A glutamine on a helix of YafQ, the toxin of the YafQ-DinJ toxin-antitoxin system, sits at the centre of this site, where it meets both CDR1 and CDR3 of a nanobody.

Target sequence: MREVVLTASFKKDYKRLSRSGQHDMQRLQEVTTKLANDDFLDEKYRDHALIGNWQDCRECHIKPDWLLIYQLRENELILVRTGSHSDLF

Starting nanobody: QVQLQESGGGLVQPGGSLRLSCAASGFAVSGDLMSWVRQAPGEGREWVSSITGGTRSTYYADSVKGRFTIARDNVKNTLYLLMDSLKSDDTAVYYCARINIFTDDSSWGQGTQVTVSS

Structure prediction before any mutation:
Amino acid sequence: MREVVLTASFKKDYKRLSRSGQHDMQRLQEVTTKLANDDFLDEKYRDHALIGNWQDCRECHIKPDWLLIYQLRENELILVRTGSHSDLF
Amino acid sequence: QVQLQESGGGLVQPGGSLRLSCAASGFAVSGDLMSWVRQAPGEGREWVSSITGGTRSTYYADSVKGRFTIARDNVKNTLYLLMDSLKSDDTAVYYCARINIFTDDSSWGQGTQVTVSS
Repeated sequence: MREVVLTASFKKDYKRLSRSGQHDMQRLQEVTTKLANDDFLDEKYRDHALIGNWQDCRECHIKPDWLLIYQLRENELILVRTGSHSDLF
Repeated sequence: QVQLQESGGGLVQPGGSLRLSCAASGFAVSGDLMSWVRQAPGEGREWVSSITGGTRSTYYADSVKGRFTIARDNVKNTLYLLMDSLKSDDTAVYYCARINIFTDDSSWGQGTQVTVSS
């Protein structure tokens, strides 16, 4: 299991989403747990690499308009950002 | 109020088996990431196993793979750890936990002692 590392930006995003009352944060925890254990993500999560200003980042969809941006290192899973497409881009 | 209460520990010979139970109240075990964590004397806490709420995926530390099984009973709101082929290295206090990997708001039980000794 990779060590999960939270960026300051992710912590800020997490607080905002958890306080909204409109996000089931257990969904985010389940996806994060799968990623940390190198487990398979179903196609519905649309996991893919990002390019350009997001080099070395990947994106997956917790829900259609709820994104997780993350990085995989040798022994770490770095959570970079989470939120809607408009929040992040 | 969230409460977790472990039971089922005891003294067992190497190669023996135990089933640990964790009765939960104040939340549904089916909705959260549930974990077993152990602590041997003089050591830090070591993650043992987890089960996810929605997808029911199970994960194990390498040291226990093939010997331990995590399970839950949603009707009794209880988490289990089935331990087979126990070794002296498995001697520890075993904690049931509702882990929040994003915050410091994890909930822990009081622990149950497992001792594997010939």

All structures and outcomes here are predictions from models, untested by experiment. Numbering runs sequentially along each chain and follows no antibody scheme.

That glutamine, target Q29, lies against binder L33 and hydrogen-bonds to the backbone of binder I99 and I101. Nearby, F102 of CDR3 reaches a largely nonpolar patch around target F10, Y14, L28 and L79. CDR2 follows a more polar stretch, from target E30 to D39, and framework W47 touches target M1.

The first candidate is Y59R, in CDR2, and its predicted outcome for engagement of the target is a large loss. The tyrosine lies across target T33, N37 and D39 and hydrogen-bonds to D39. Arginine could in principle pair with that aspartate, but the variant has no reliable modelled placement. A flexible, charged chain is probably a poor substitute for the broad ring.

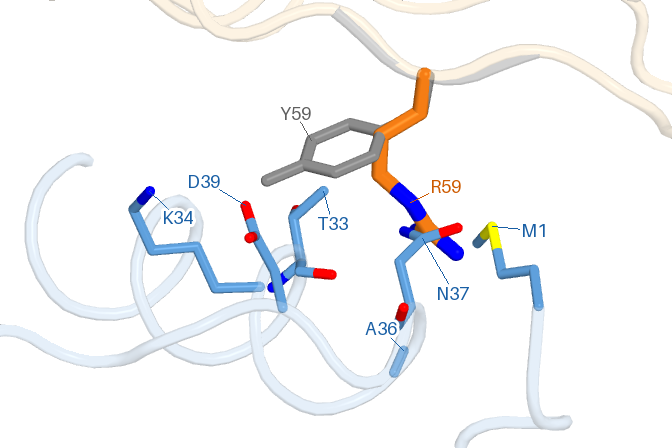
Y59R laid onto the earlier design's pose, with the old side chain gray, the new one orange and target residues, including T33, N37 and D39, blue. Only one of the repeated predictions is pictured each time, with dashes for its possible hydrogen bonds; the text goes by what most predictions agree on, which may be fewer bonds.

For G54L, also in CDR2, the computed binding outlook is likely positive. Glycine offers only a backbone hydrogen bond to target E30, whereas leucine keeps that bond and rests a side chain against the glutamate. Hydrogen bonds also appear between binder T52 and target E30, and between the binder's G31 backbone and target Q26. Fuller coverage of the helix plausibly explains the gain, and G54L is carried forward.

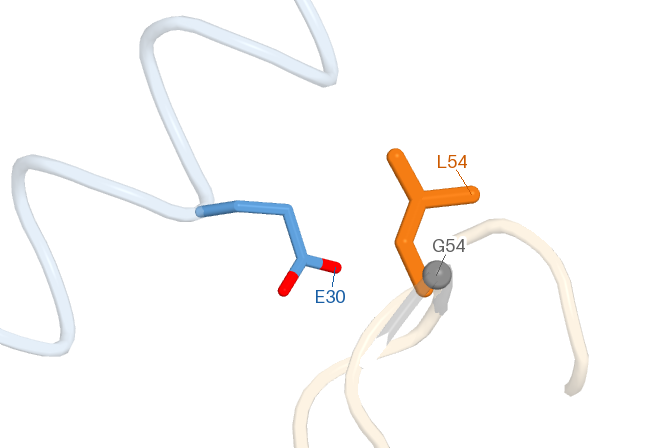
G54L beside target E30.

In silico, T52H should sharply lower affinity for the target. In the running best, this CDR2 threonine fits against target E30 and T33 and hydrogen-bonds to E30. With histidine, no dependable arrangement of the complex emerges, so the suggestion that its ring crowds the helix remains an inference.

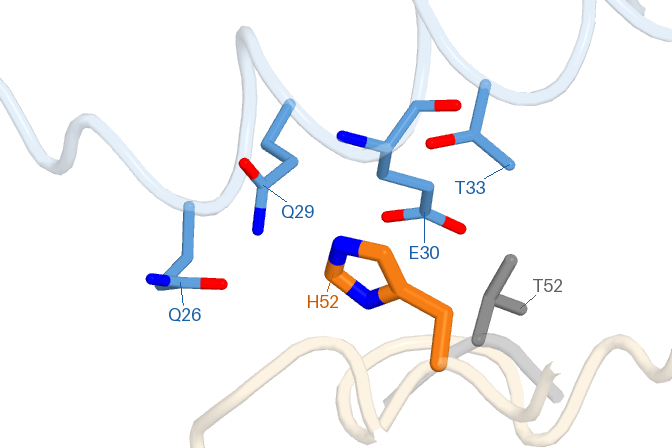
T52H with target Q26, Q29, E30 and T33.

T103W, in CDR3, seems to diminish predicted affinity greatly. Threonine touches target Y14. Tryptophan keeps that contact and extends to target K15, while binder F102 picks up target L6, but the hydrogen bond from binder T52 to target E30 disappears. Accommodating the indole may shift the nanobody at the expense of CDR2.

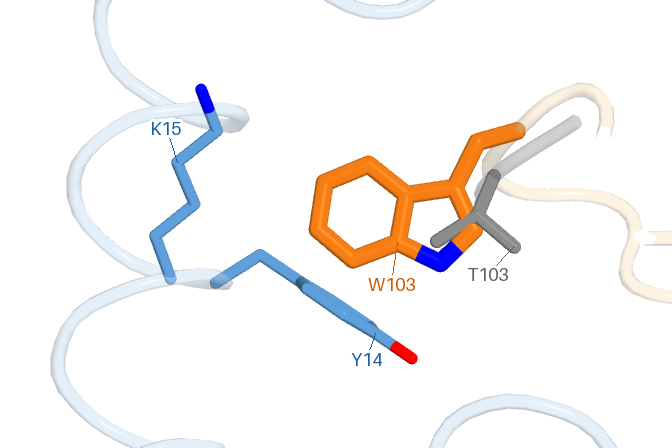
T103W with target Y14 and K15.

The binder bearing D32N, in CDR1, is predicted to outperform the running best. Aspartate hydrogen-bonds to target Q26, whereas asparagine only grazes it, and the backbone bond from binder G31 to Q26 goes too. These contacts do not explain the gain, though removing a negative charge near a helix that carries target E30 might help. D32N joins G54L in the running best.

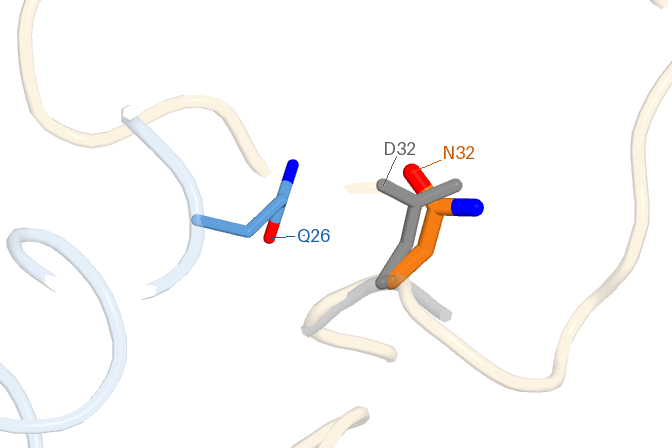
D32N beside target Q26.

L54V weakens modelled binding to the target. In the running best, the leucine now spans target Q26, R27 and E30. Valine retains the backbone hydrogen bond and side-chain contact with E30 but gives up Q26 and R27. Shorter and branched closer to the backbone, it apparently cannot reach along the helix as leucine does.

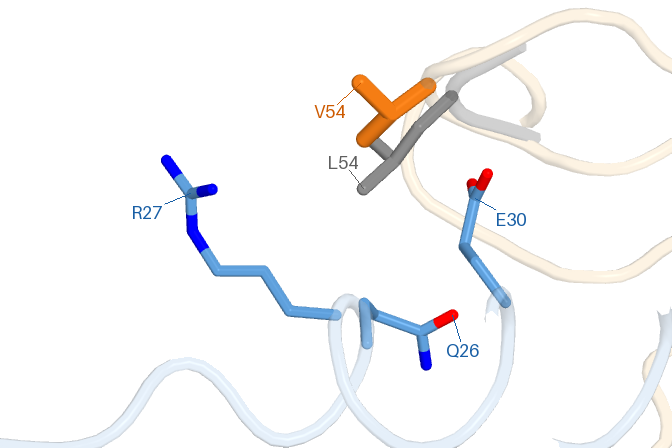
L54V with target Q26, R27 and E30.

The predicted outcome of F102M for engagement of the target is a large loss. The CDR3 phenylalanine nestles among target F10, Y14, L28, Q29, T32 and L79. Methionine reaches all of these except Q29, and neighbouring binder I101 loses its contact with target V4. Nonpolar character alone seems insufficient, perhaps because a flexible chain cannot match the fit of a rigid ring among aromatic neighbours.

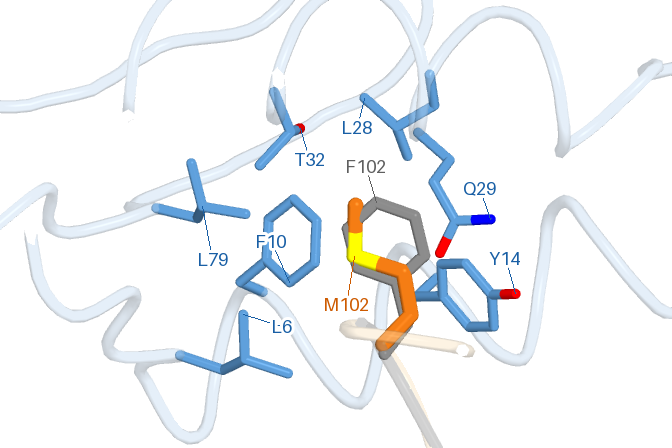
F102M among target L6, F10, Y14, L28, Q29, T32 and L79.

For F102N, the computed binding outlook is likely negative. Asparagine still meets target F10, Y14 and L28 but no longer reaches L79, and it hydrogen-bonds to target T32 and the Q29 backbone. Elsewhere, binder G31 regains its bond to target Q26, while binder S57 and I99 lose theirs to target K34 and Q29, respectively. The amide's new bonds may partly offset the missing ring, which would fit a milder setback than with methionine.

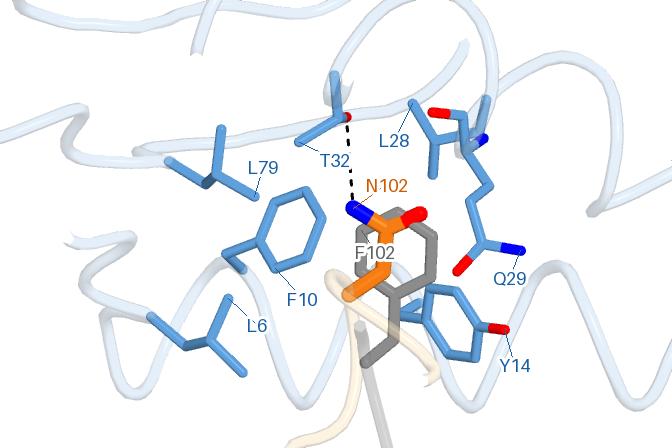
F102N among target L6, F10, Y14, L28, Q29, T32 and L79.

In silico, G31N should lower affinity for the target. This CDR1 position only brushes target Q26, whether it holds glycine or asparagine, so the contacts offer no explanation. The loop may rely on a backbone shape that glycine adopts more easily.

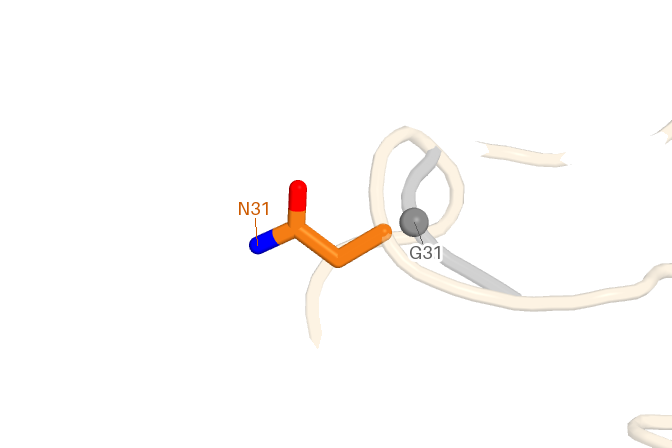
G31N, with no target residue close enough to be drawn.

S57R, in CDR2, seems to leave predicted affinity intact. Serine hydrogen-bonds to target K34, while the longer arginine instead forms a salt bridge with D39 in the target loop beyond the helix. One polar interaction appears to replace another of similar worth, as can happen when water competes for charged groups. The running best keeps serine.

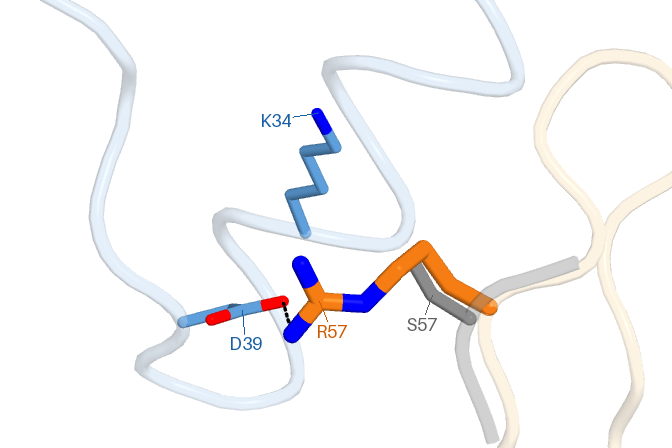
S57R with target K34 and D39.

The binder bearing L54Y is expected to perform like the running best. Tyrosine preserves leucine's contacts with target Q26, R27 and E30, including the backbone bond, and also touches and hydrogen-bonds to target D24. Binder I101, meanwhile, parts from target V4. The position seems to reward a side chain long enough to cover Q26 and R27, with no net return on further reach. Leucine stays.

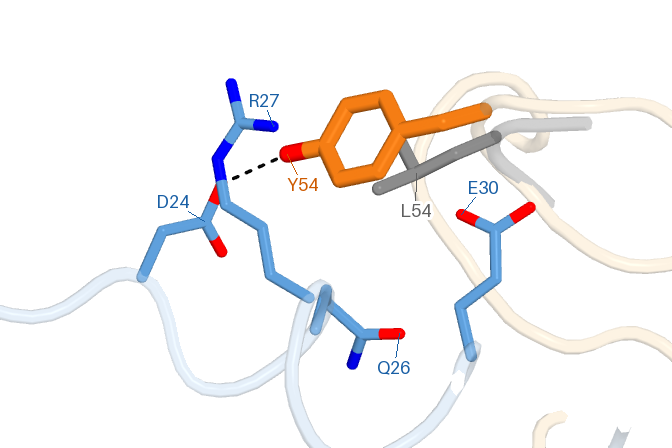
L54Y with target D24, Q26, R27 and E30.

T55P weakens computed binding to the target. In the running best, this CDR2 threonine hydrogen-bonds to target E30 through both backbone and side chain, and leans on target K34. Proline has neither a backbone NH nor a hydroxyl, and it scarcely reaches E30. Binder T52 also loses its hold on E30, and binder L54 slips off target R27, suggesting that the disturbance spreads through the loop.

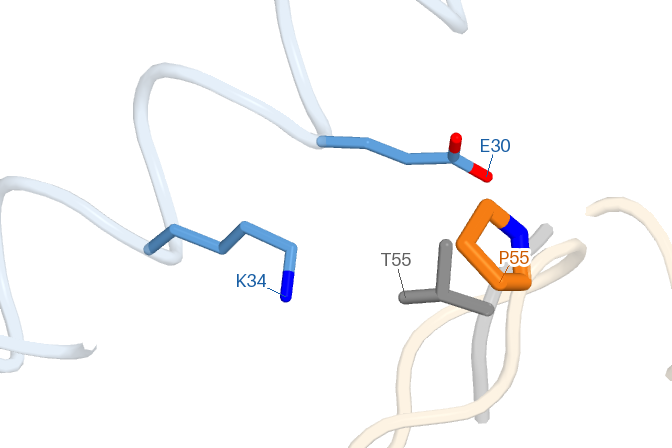
T55P with target E30 and K34.

The modelled outcome of F102S for engagement of the target is a large loss. Serine stays in touch with target F10 and Y14 and hydrogen-bonds to T32, but gives up the ring's contacts with L28, Q29 and L79. New bonds link binder G31 to target Q26 and binder N100 to target Y14, while those from binder S57 to target K34 and binder I99 to target Q29 vanish. So small a side chain probably leaves too much of the nonpolar patch uncovered.

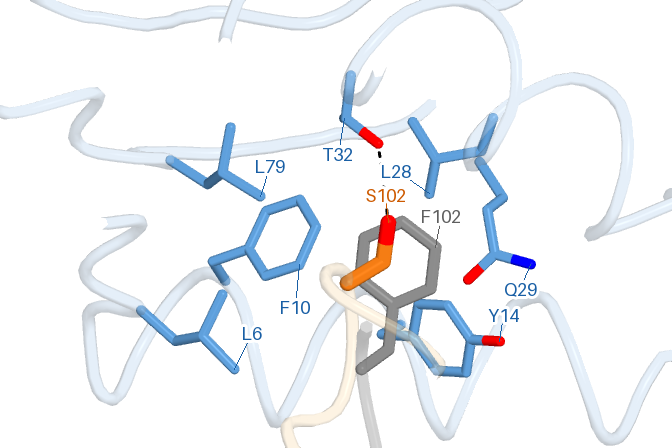
F102S among target L6, F10, Y14, L28, Q29, T32 and L79.

For Y59L, the predicted binding outlook is likely negative. Leucine keeps the tyrosine's current contacts with target T33, K34 and D39, but loses N37 and the hydrogen bond to D39. The surroundings adjust: binder L33, W47 and F102 gain target T33, N37 and L6, respectively, while binder T52 loses its bond to target E30 and its contact with T33, and binder I101 leaves target V4. Taken with the arginine result, this suggests that the position suits a ring tipped with a hydroxyl.

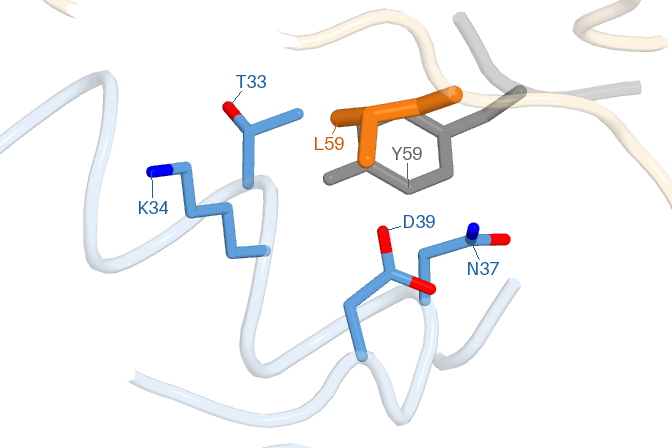
Y59L with target T33, K34, N37 and D39.

In silico, I99T should not appreciably alter affinity for the target. This CDR3 residue holds target Q29 through its backbone, and threonine makes the same hydrogen bond, which probably explains the tolerance. Binder I101 loses contact with target V4 at no evident cost, so that change alone is unlikely to explain the setbacks in other candidates. Isoleucine is retained.

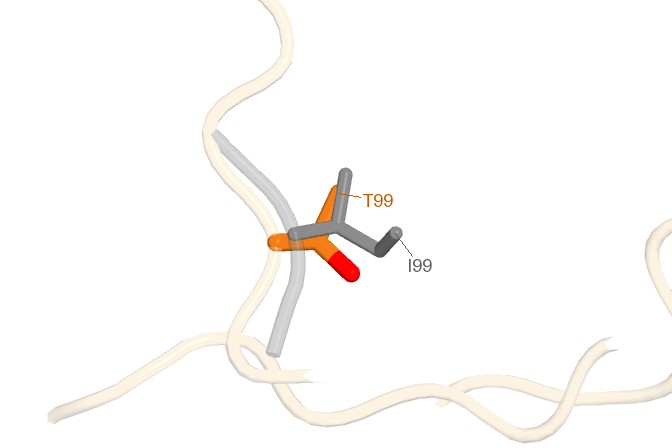
I99T, with no target residue near enough to be shown.

T52H, now on the design carrying D32N/G54L, seems to diminish predicted affinity severely. Histidine touches target E30 and hydrogen-bonds to target T33, but the threonine's bond to E30 is gone. Binder W47, Y59 and I101 also lose contact with target M1, T33 and V4, respectively. Such scattered losses suggest that the larger side chain props the surfaces apart, consistent with the same substitution's earlier result.

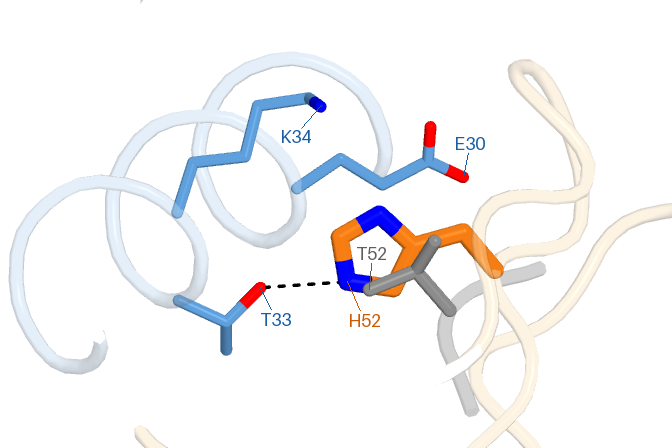
T52H with target E30, T33 and K34.

The binder bearing R56G, in CDR2, is predicted to outperform the running best. Arginine has no consistent contact with the target, and glycine only skims target E30, so direct contacts do not account for the improvement. Glycine may let the loop turn more comfortably, or removing a positive charge may ease the approach to target K34. R56G is kept.

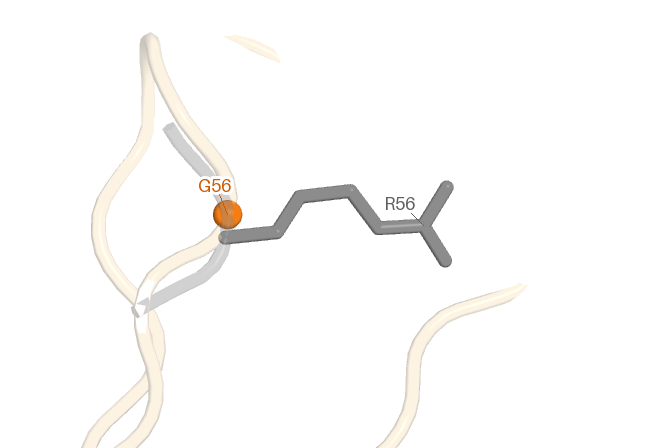
R56G, with no target residue close enough to appear.

The best design of the series carries D32N/G54L/R56G. It ranks far above the starting nanobody in predicted binding, and its interface is modelled with confidence.

Final sequence: QVQLQESGGGLVQPGGSLRLSCAASGFAVSGNLMSWVRQAPGEGREWVSSITGLTGSTYYADSVKGRFTIARDNVKNTLYLLMDSLKSDDTAVYYCARINIFTDDSSWGQGTQVTVSS

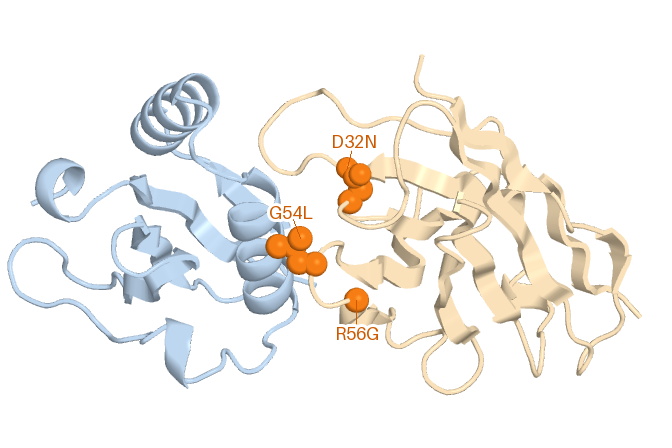
The whole final complex, with the target pale blue, the binder pale orange and the side chains that differ from the start shown as orange spheres.

Against this target, the predictions favor an aromatic anchor in CDR3 combined with a closely fitted CDR2. Binder position 102 does best with phenylalanine against target F10, Y14, L28 and L79, where methionine, asparagine and serine all fall short. The backbones of binder I99 and I101 hold target Q29, and position 99 accepts threonine as well as isoleucine.

In CDR2, the predictions favor small, hydroxyl-bearing threonines at 52 and 55 to hydrogen-bond with target E30, a side chain with the reach of leucine or tyrosine at 54 to cover target Q26 and R27, and tyrosine at 59 to lie over the end of the helix and bond to target D39. Binder position 57 can use either serine toward target K34 or arginine toward target D39. At the binder's margins, asparagine at 32 and glycine at 31 and 56 are preferred, for reasons the contacts leave open.

The substitutions to avoid in these models include histidine at 52, valine at 54, proline at 55, arginine or leucine at 59 and tryptophan at 103. Extra contacts do not reliably raise predicted affinity, and the favored designs keep both the phenylalanine anchor and the hydrogen bonds around target E30.